# Reading the interface of a minibinder for AmmeMemoRadiSam system protein A

Target, bacterial AmmeMemoRadiSam system protein A: MPADRNRTDHQNDAIAGLLVPIARHSIQHGLRSNSPRSIKASDLPLEIRAPGASFVTLKIGERLRGCIGTLEAHQPLGLDVNHNAYKAAFSDPRFPPLNINECGNLNIHISILTAPVPFPAQSEQDLLRQIRPKQDGLYLTYANNRATFLPSVWSIFPDPNRFVNELKIKAGLPADFWSDEIQFQRYTVIDVDAGTL

Starting minibinder, 87 residues: MSFEEAFEKYQENNYMSDVELLSLEELEKGLYRFKAKFKNFEGERYIAQAYYDEDHGFAEDWLKHEDNEDGEPLYYIQPLEFIEEDD

Backbone model:
């Protein structure tokens, strides 16, 4: 059975092409103006106006230079990328603001979280059989308890049983908790190489 | 390397000062979850939660201002992806 969001690779390519200039311009603007670029949601192309969540990762060579992102969509995707790109470059507390002398070697990467879709499972064992390490992000809700792990967390918890138990703990539930009322959703991450600044 | 050795390297970050371990939990042999506070380049104080895996290194989870420890994270930091030979 095909994955819903991943079936539209040409749509993802189009969205990536719209987001790359936004990330690049956000950082370039910050270097010149020492402030975030202002974008009105109504000025965004329609394809990136829906709520979305993103991460922007900056590297110089293989070394991390900044990484800021959003776990739950709360603003138009285009604004989210604009904001996270600026923050990764100028407001990541682990680093000083980006210096113009660093720009020739700055690589920009955008991670776009796909919209979570229902992940039905007949039991916990069924969930563990279906989930795909290194591919699936997992979103858990149970009443007021909620949490998510991005696919990158599989690097920490490669075993599905452990991954799910730790997600329960992050949500404020016991590690061995199970109820037929737990709702899971899954998502993936679309990785976009925006290249050198 | 042991957590103690790794945390000494974590403390040697040129852009952070006053680094203090707040909590440490060994989740399984060689895998830790910890919180630390630090002062950034501009003197602002933060609390970070992160993981350390003896085989894979650090993976960061979230960051909060020190005076907002019980609130929502200020920044969400994507965990560092470990480098494997097929990368």
């Amino acid at each position: 059975m095909p994955a819903d969001r991943n079936r539209t690779d040409h749509q993802n390519d189009a969205i990536a092409g719209l987001l790359v200039p936004i990330a690049r311009h956000s950082i370039q603007h910050g270097l010149r103006s020492n402030s975030p670029r202002s974008i009105k949601a109504s000025d965004l192309p329609l394809e990136i106006r829906a709520p979305g969540a993103s991460f922007v990762t900056l590297k110089i060579g293989e070394r991390l230079r900044g990484c800021i992102g959003t776990l739950e969509a709360h603003q138009p995707l285009g604004l989210d990328v604009n904001h996270n790109a600026y923050k990764a470059a100028f407001s990541d507390p682990r680093f000083p603001p980006l210096n113009i002398n660093e720009c020739g070697n700055l690589n920009i990467h955008i991670s776009i979280l796909t919209a979570p879709v229902p992940f039905p499972a007949q039991s916990e064992q069924d969930l563990l059989r279906q989930i795909r390490p290194k591919q699936d992000g997992l979103y858990l809700t149970y009443a007021n308890n909620r949490a998510t792990f991005l696919p990158s967390v599989w690097s920490i918890f490669p075993d599905p049983n452990r991954f799910v138990n730790e997600l329960k703990i992050k949500a404020g539930l016991p590690a061995d908790f199970w109820s037929d009322e737990i709702q899971f959703q899954r998502y993936t991450v679309i990785d976009v190489d925006a290249g050198t600044l | 390397m042991s957590f103690e050795e790794a945390f000494e390297k974590y403390q040697e970050n040129n852009y952070m000062s006053d680094v203090e371990l707040l909590s440490l939990e060994e989740l399984e042999k060689g895998l830790y979850r910890f919180k630390a506070k630090f002062k950034n380049f501009e003197g602002e104080r933060y609390i970070a939660q992160a993981y350390y895996d003896e085989d894979h290194g650090f993976a960061e989870d979230w960051l909060k201002h020190e005076d907002n420890e019980d609130g929502e994270p200020l920044y969400y930091i994507q965990p560092l992806e470990f480098i494997e030979e097929d990368d």

The site on the target included a proline-rich loop (P93 to P97), a hydrophobic pair (I156 and F157) near the charged helical residues R162, E166 and K170, and a strand surface around F55, C67 and I68. All structures and binding effects here were predicted by computation, and none was measured. Each candidate was made from the best design so far, the incumbent, and compared with it.

## Around the proline-rich loop and the hydrophobic pair

The first candidate was Y15W/Y75F. Binder loop residue Y15 lay against target F95 and P96, and Y75, in strand 5, against target I68, K87 and P93. After the changes, the binder was predicted to hold on about as tightly as the incumbent. W15 kept both partners and F75 lost only K87, suggesting that the hydroxyl at 75 contributed little.

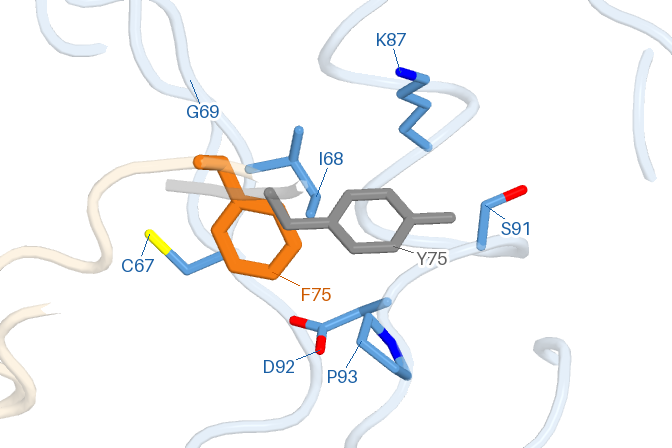
Y75F near target I68, K87 and P93, with the old side chain gray, the new one orange and target residues blue. Here and below, any dashes link polar atoms that lie close in one sampled model; the text follows the consensus of the predictions, so the two can differ.

I77W enlarged a binder loop residue that rested on target R94. The variant's computed affinity was similar to the incumbent's. W77 still met R94, and binder N13 gained a hydrogen bond to target R63, but the larger ring found no additional partner.

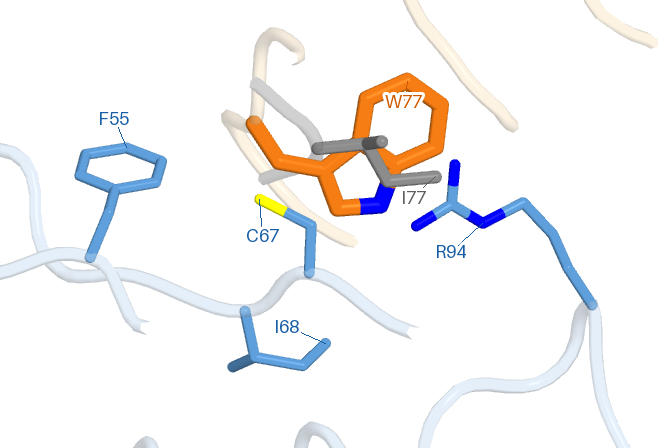
I77W near target F55, C67, I68 and R94.

Y51H/L63Y altered binder strands 3 and 4, where Y51 covered target I156 and F157 and L63 touched target P93. On this prediction, the pair would make binding far weaker. No reliable bound arrangement emerged. A smaller, more polar histidine may have covered the hydrophobic pair poorly, or tyrosine may have crowded P93.

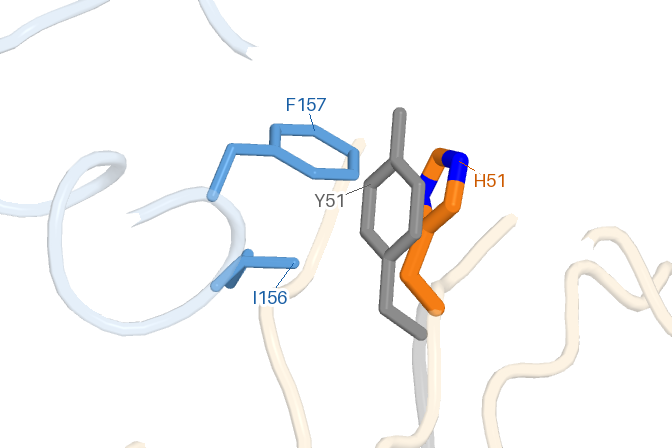
Y51H, laid onto the incumbent's pose, beside target I156 and F157.

F41H/E84D changed two binder loop residues: F41 touched target P96, while E84 had no lasting partner. The modelled binder held on about as tightly as before. H41 reached target P96 and P97, and binder M16 met target R94. A flat ring, even a polar one, apparently suited these prolines.

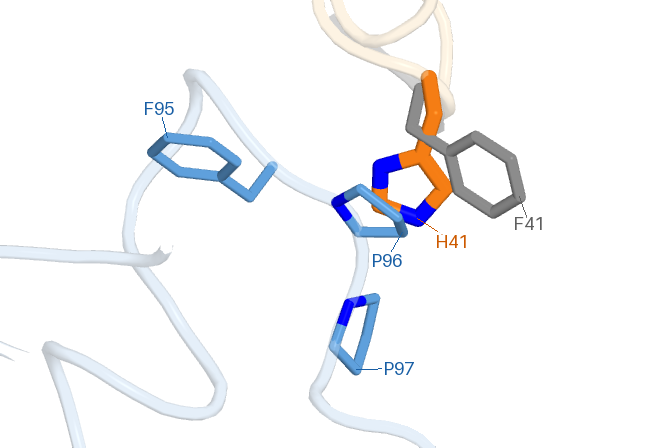
F41H beside target F95, P96 and P97.

L27E/I77A replaced binder L27, in strand 1, which touched target F157 and hydrogen-bonded through its backbone to R162, and shortened I77 beside target R94. Predicted affinity was far lower, and the binder could not be placed with confidence. A charge against F157 was a plausible cause, though neither change was tried alone.

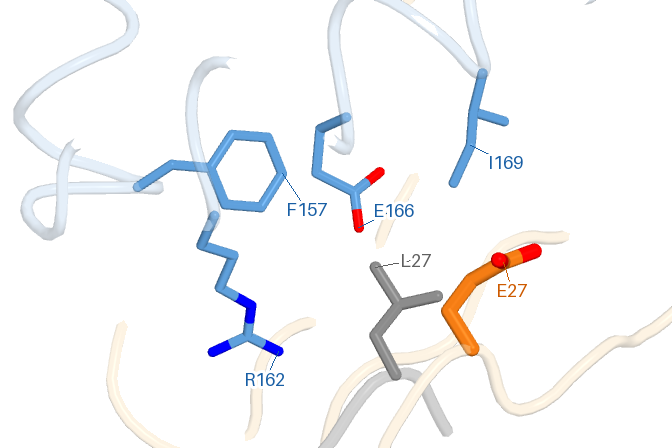
L27E near target F157, R162, E166 and I169.

D61Y/Y75W replaced binder D61, in strand 4, which formed a salt bridge with target K170, and enlarged the ring beside target I68, K87 and P93. Binding was expected to be little different. Y61 only grazed target R94, W75 kept just I68, and binder L27 lost its backbone hydrogen bond. New contacts may have compensated: binder Y51 hydrogen-bonded to target E166, and binder E60 met target F149 and V153.

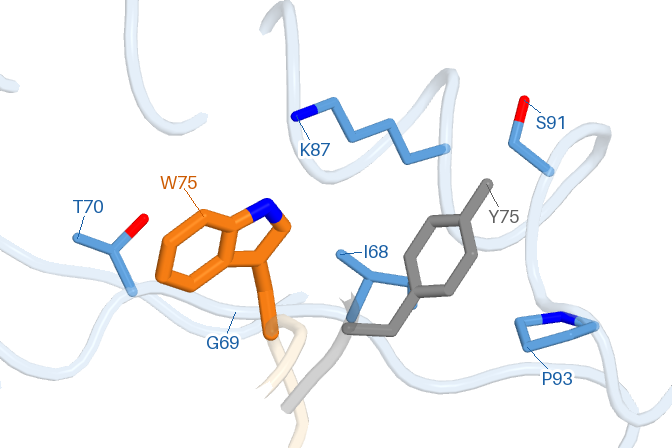
Y75W near target I68, K87 and P93.

Y51F/F82Q removed a hydroxyl beside target I156 and F157, along with a binder loop ring that touched target S155 and I156. The predicted hold was about as tight as the incumbent's. F51 kept its partners, while Q82 merely brushed target E62. The binder shifted, bringing its L80 onto I156, perhaps standing in for the missing ring.

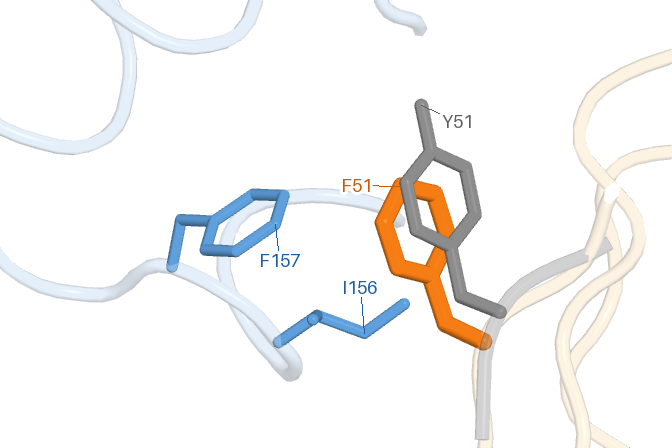
Y51F beside target I156 and F157.

N40I/F41M changed neighbours at the end of binder strand 2, which touched target P93 and P96 respectively. This variant's computed affinity was far lower. With no dependable complex to inspect, the cause remained open: losing the polar amide, the flat ring or both could have mattered.

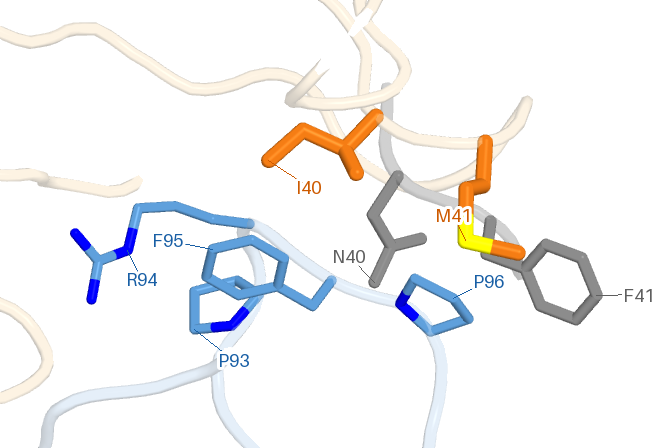
N40I/F41M near target P93, R94, F95 and P96.

N40F/E81A replaced the same asparagine beside target P93, plus a binder loop glutamate that skimmed target S155. On this prediction, binding would be weaker. F40 touched target P93 and R94, A81 had no steady partner, and binder Y15 lost target P96. Both hydrophobic replacements at 40 had accompanied losses, hinting at a preference for a small polar residue, although neither was isolated.

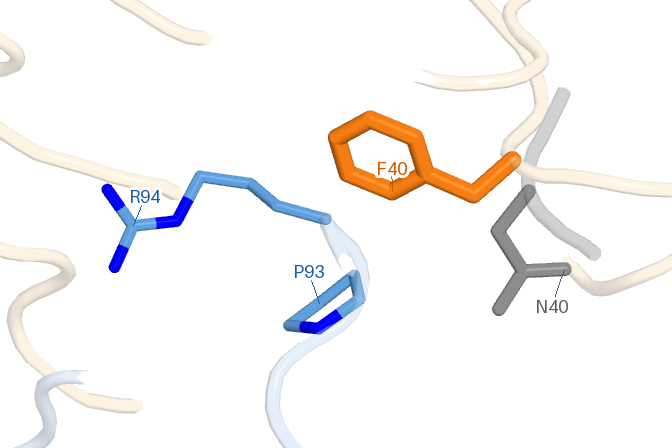
N40F beside target P93 and R94.

Y15W/Y75H again varied the binder tyrosines that met target F95 and P96, and I68, K87 and P93, respectively. The modelled binder held on about as tightly as the incumbent. W15 retained only P96, and H75 scarcely reached target G69, so the original contacts at 75 seemed dispensable.

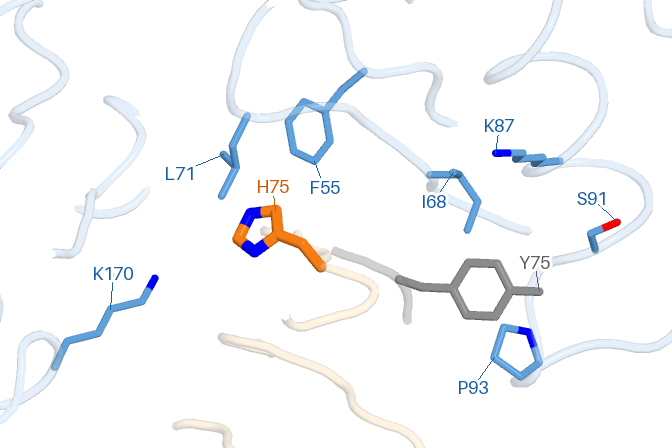
Y75H near target I68, L71, K87 and P93.

Y51F then appeared alone, at the binder ring covering target I156 and F157. Predicted affinity was similar. Both contacts survived, implying that the ring mattered more than its hydroxyl. The starting design remained the incumbent.

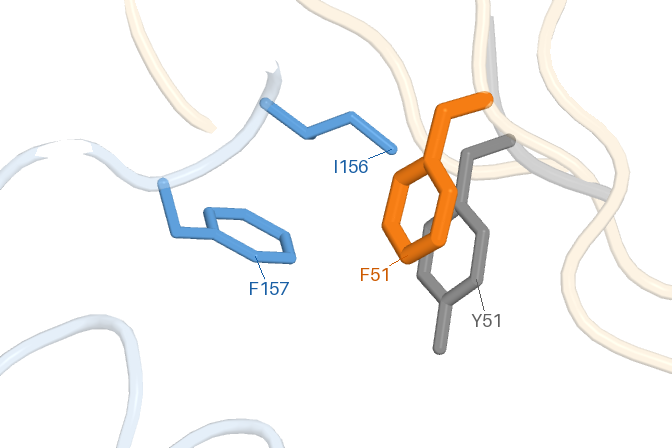
Y51F next to target I156 and F157.

## The helix edge and the strand surface

H56K replaced a histidine in binder strand 4 that only brushed target S155. The change was predicted to strengthen binding, and this candidate became the incumbent. K56 hydrogen-bonded to the S155 backbone, and the binder shifted so that its Y76 met target F55. Lysine's long, flexible side chain probably reached a carbonyl that histidine could not.

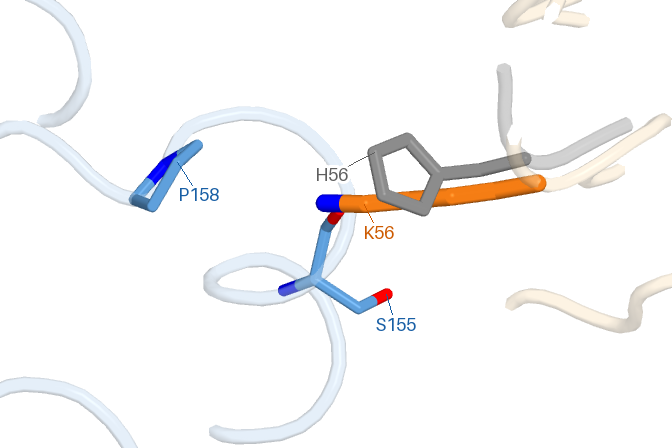
H56K near target S155 and P158.

Y75V/Y76D removed two rings from binder strand 5. Y75 now touched target I68 and P93, while Y76 lay against target F55 and L71 and shared a backbone hydrogen bond with G69. Afterwards, the modelled binder held on more tightly, and both changes were carried forward. V75 kept P93, D76 only grazed G69, and binder N13 and Y15 gained contacts with target R63 and F95 respectively. The local losses did not explain the gain, though smaller residues may have let other parts settle better.

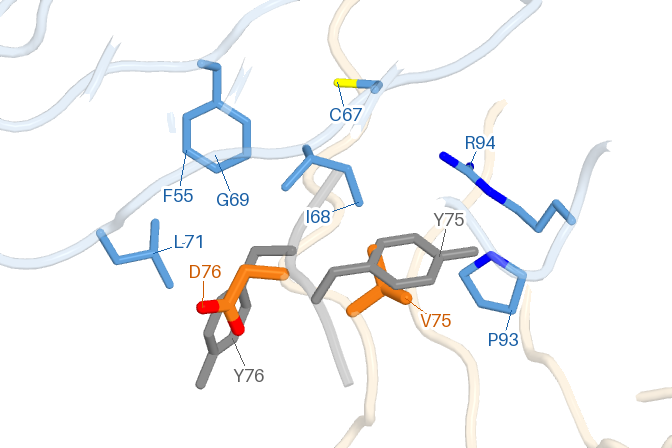
Y75V/Y76D near target F55, I68, G69, L71 and P93.

Q78E/P79E put two acids into a binder loop, where Q78 touched target L150 and P79 skimmed target S152. Computed affinity was lower, so the incumbent stayed. E78 met target F55 and L150, while E79 hardly reached C67. Placing charge on this nonpolar surface, or losing proline's rigidity, may have been costly.

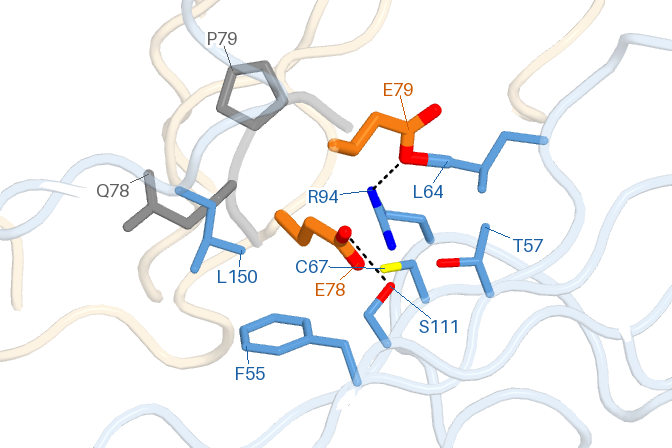
Q78E/P79E near target F55, L64, C67, R94 and L150.

## Around target R94

F38Y/I77S changed binder F38, in strand 2, which by then had no stable contact, and I77, which lightly touched target C67 and R94. On this prediction, binding would be far stronger, and the candidate became the incumbent. Y38 only brushed R94, whereas S77 settled against target F55 and L150. The binder shifted: its R33, D61 and V75 gained contacts with target I169, K170 and R94 respectively, while its L31 left I156. A smaller residue at 77 may have allowed closer seating, but the changes were not separated, and alanine there had earlier accompanied a large loss alongside L27E.

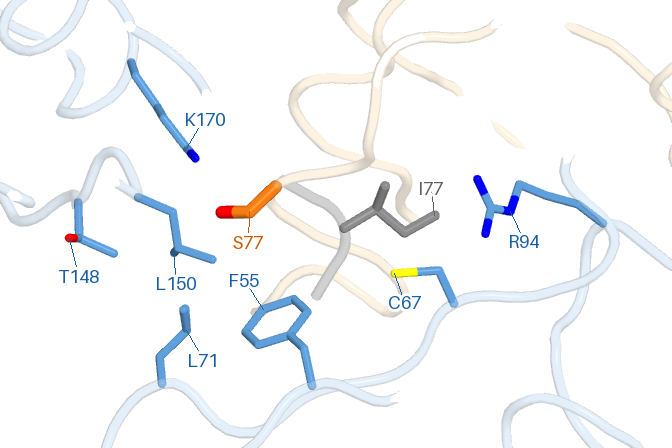
I77S near target F55, C67, R94 and L150.

F41V/Y51F altered binder F41, now spanning target R94 through P97, and Y51, still on target I156 and F157. The binder was predicted to hold on far more loosely, and the incumbent stayed. V41 retained only P96, F51 kept both partners, and binder S77 lost target F55 amid other rearrangements. Because Y51F alone had been neutral in the starting design, losing the ring at 41 was the likelier cause.

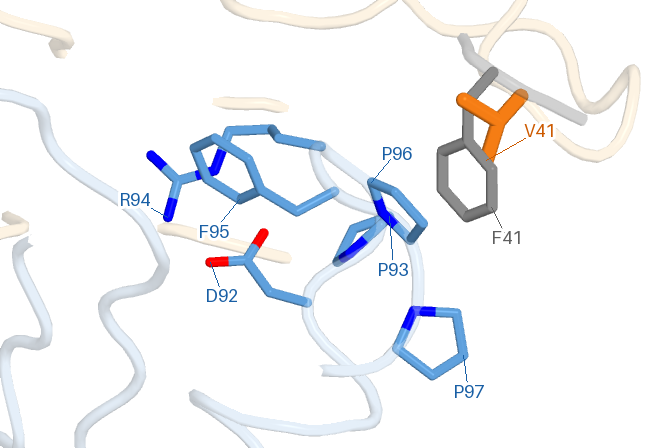
F41V beside target R94, F95, P96 and P97.

## The whole interface

The best design carried F38Y/H56K/Y75V/Y76D/I77S and was predicted to bind far better than the start, with a confidently modelled interface.

Its sequence: MSFEEAFEKYQENNYMSDVELLSLEELEKGLYRFKAKYKNFEGERYIAQAYYDEDKGFAEDWLKHEDNEDGEPLVDSQPLEFIEEDD

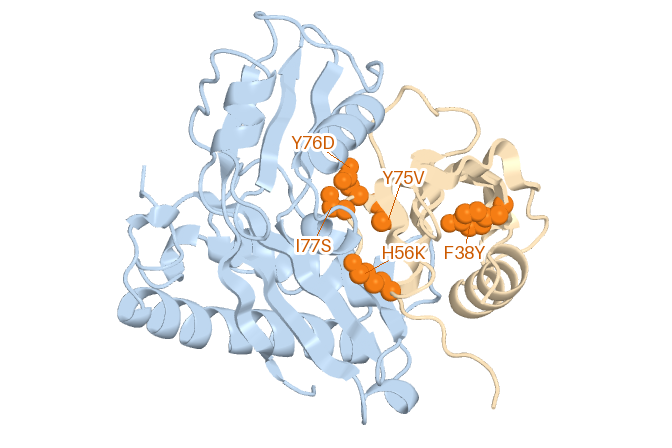
The final complex, with the target pale blue, the binder pale orange and side chains differing from the start as orange spheres.

The predictions favored a flat ring at binder position 41 over the target's prolines, and asparagine at 40, which ended up hydrogen-bonded to the backbone of target P93. Binder L27 and a tyrosine or phenylalanine at 51 covered the target's hydrophobic pair, with lysine at 56 reaching the S155 backbone. Around them, binder E28, R33 and E60 formed salt bridges with target R162, E166 and R94 respectively, and binder D61 and D76 both paired with target K170.

At binder positions 75 to 77, the predictions favored compact valine, aspartate and serine, the last tried only with Y38. They disfavored nonaromatic residues at 41, hydrophobic ones at 40, acids at 27 or at 78 and 79, and Y51H/L63Y, although each of these cautions rested on paired changes.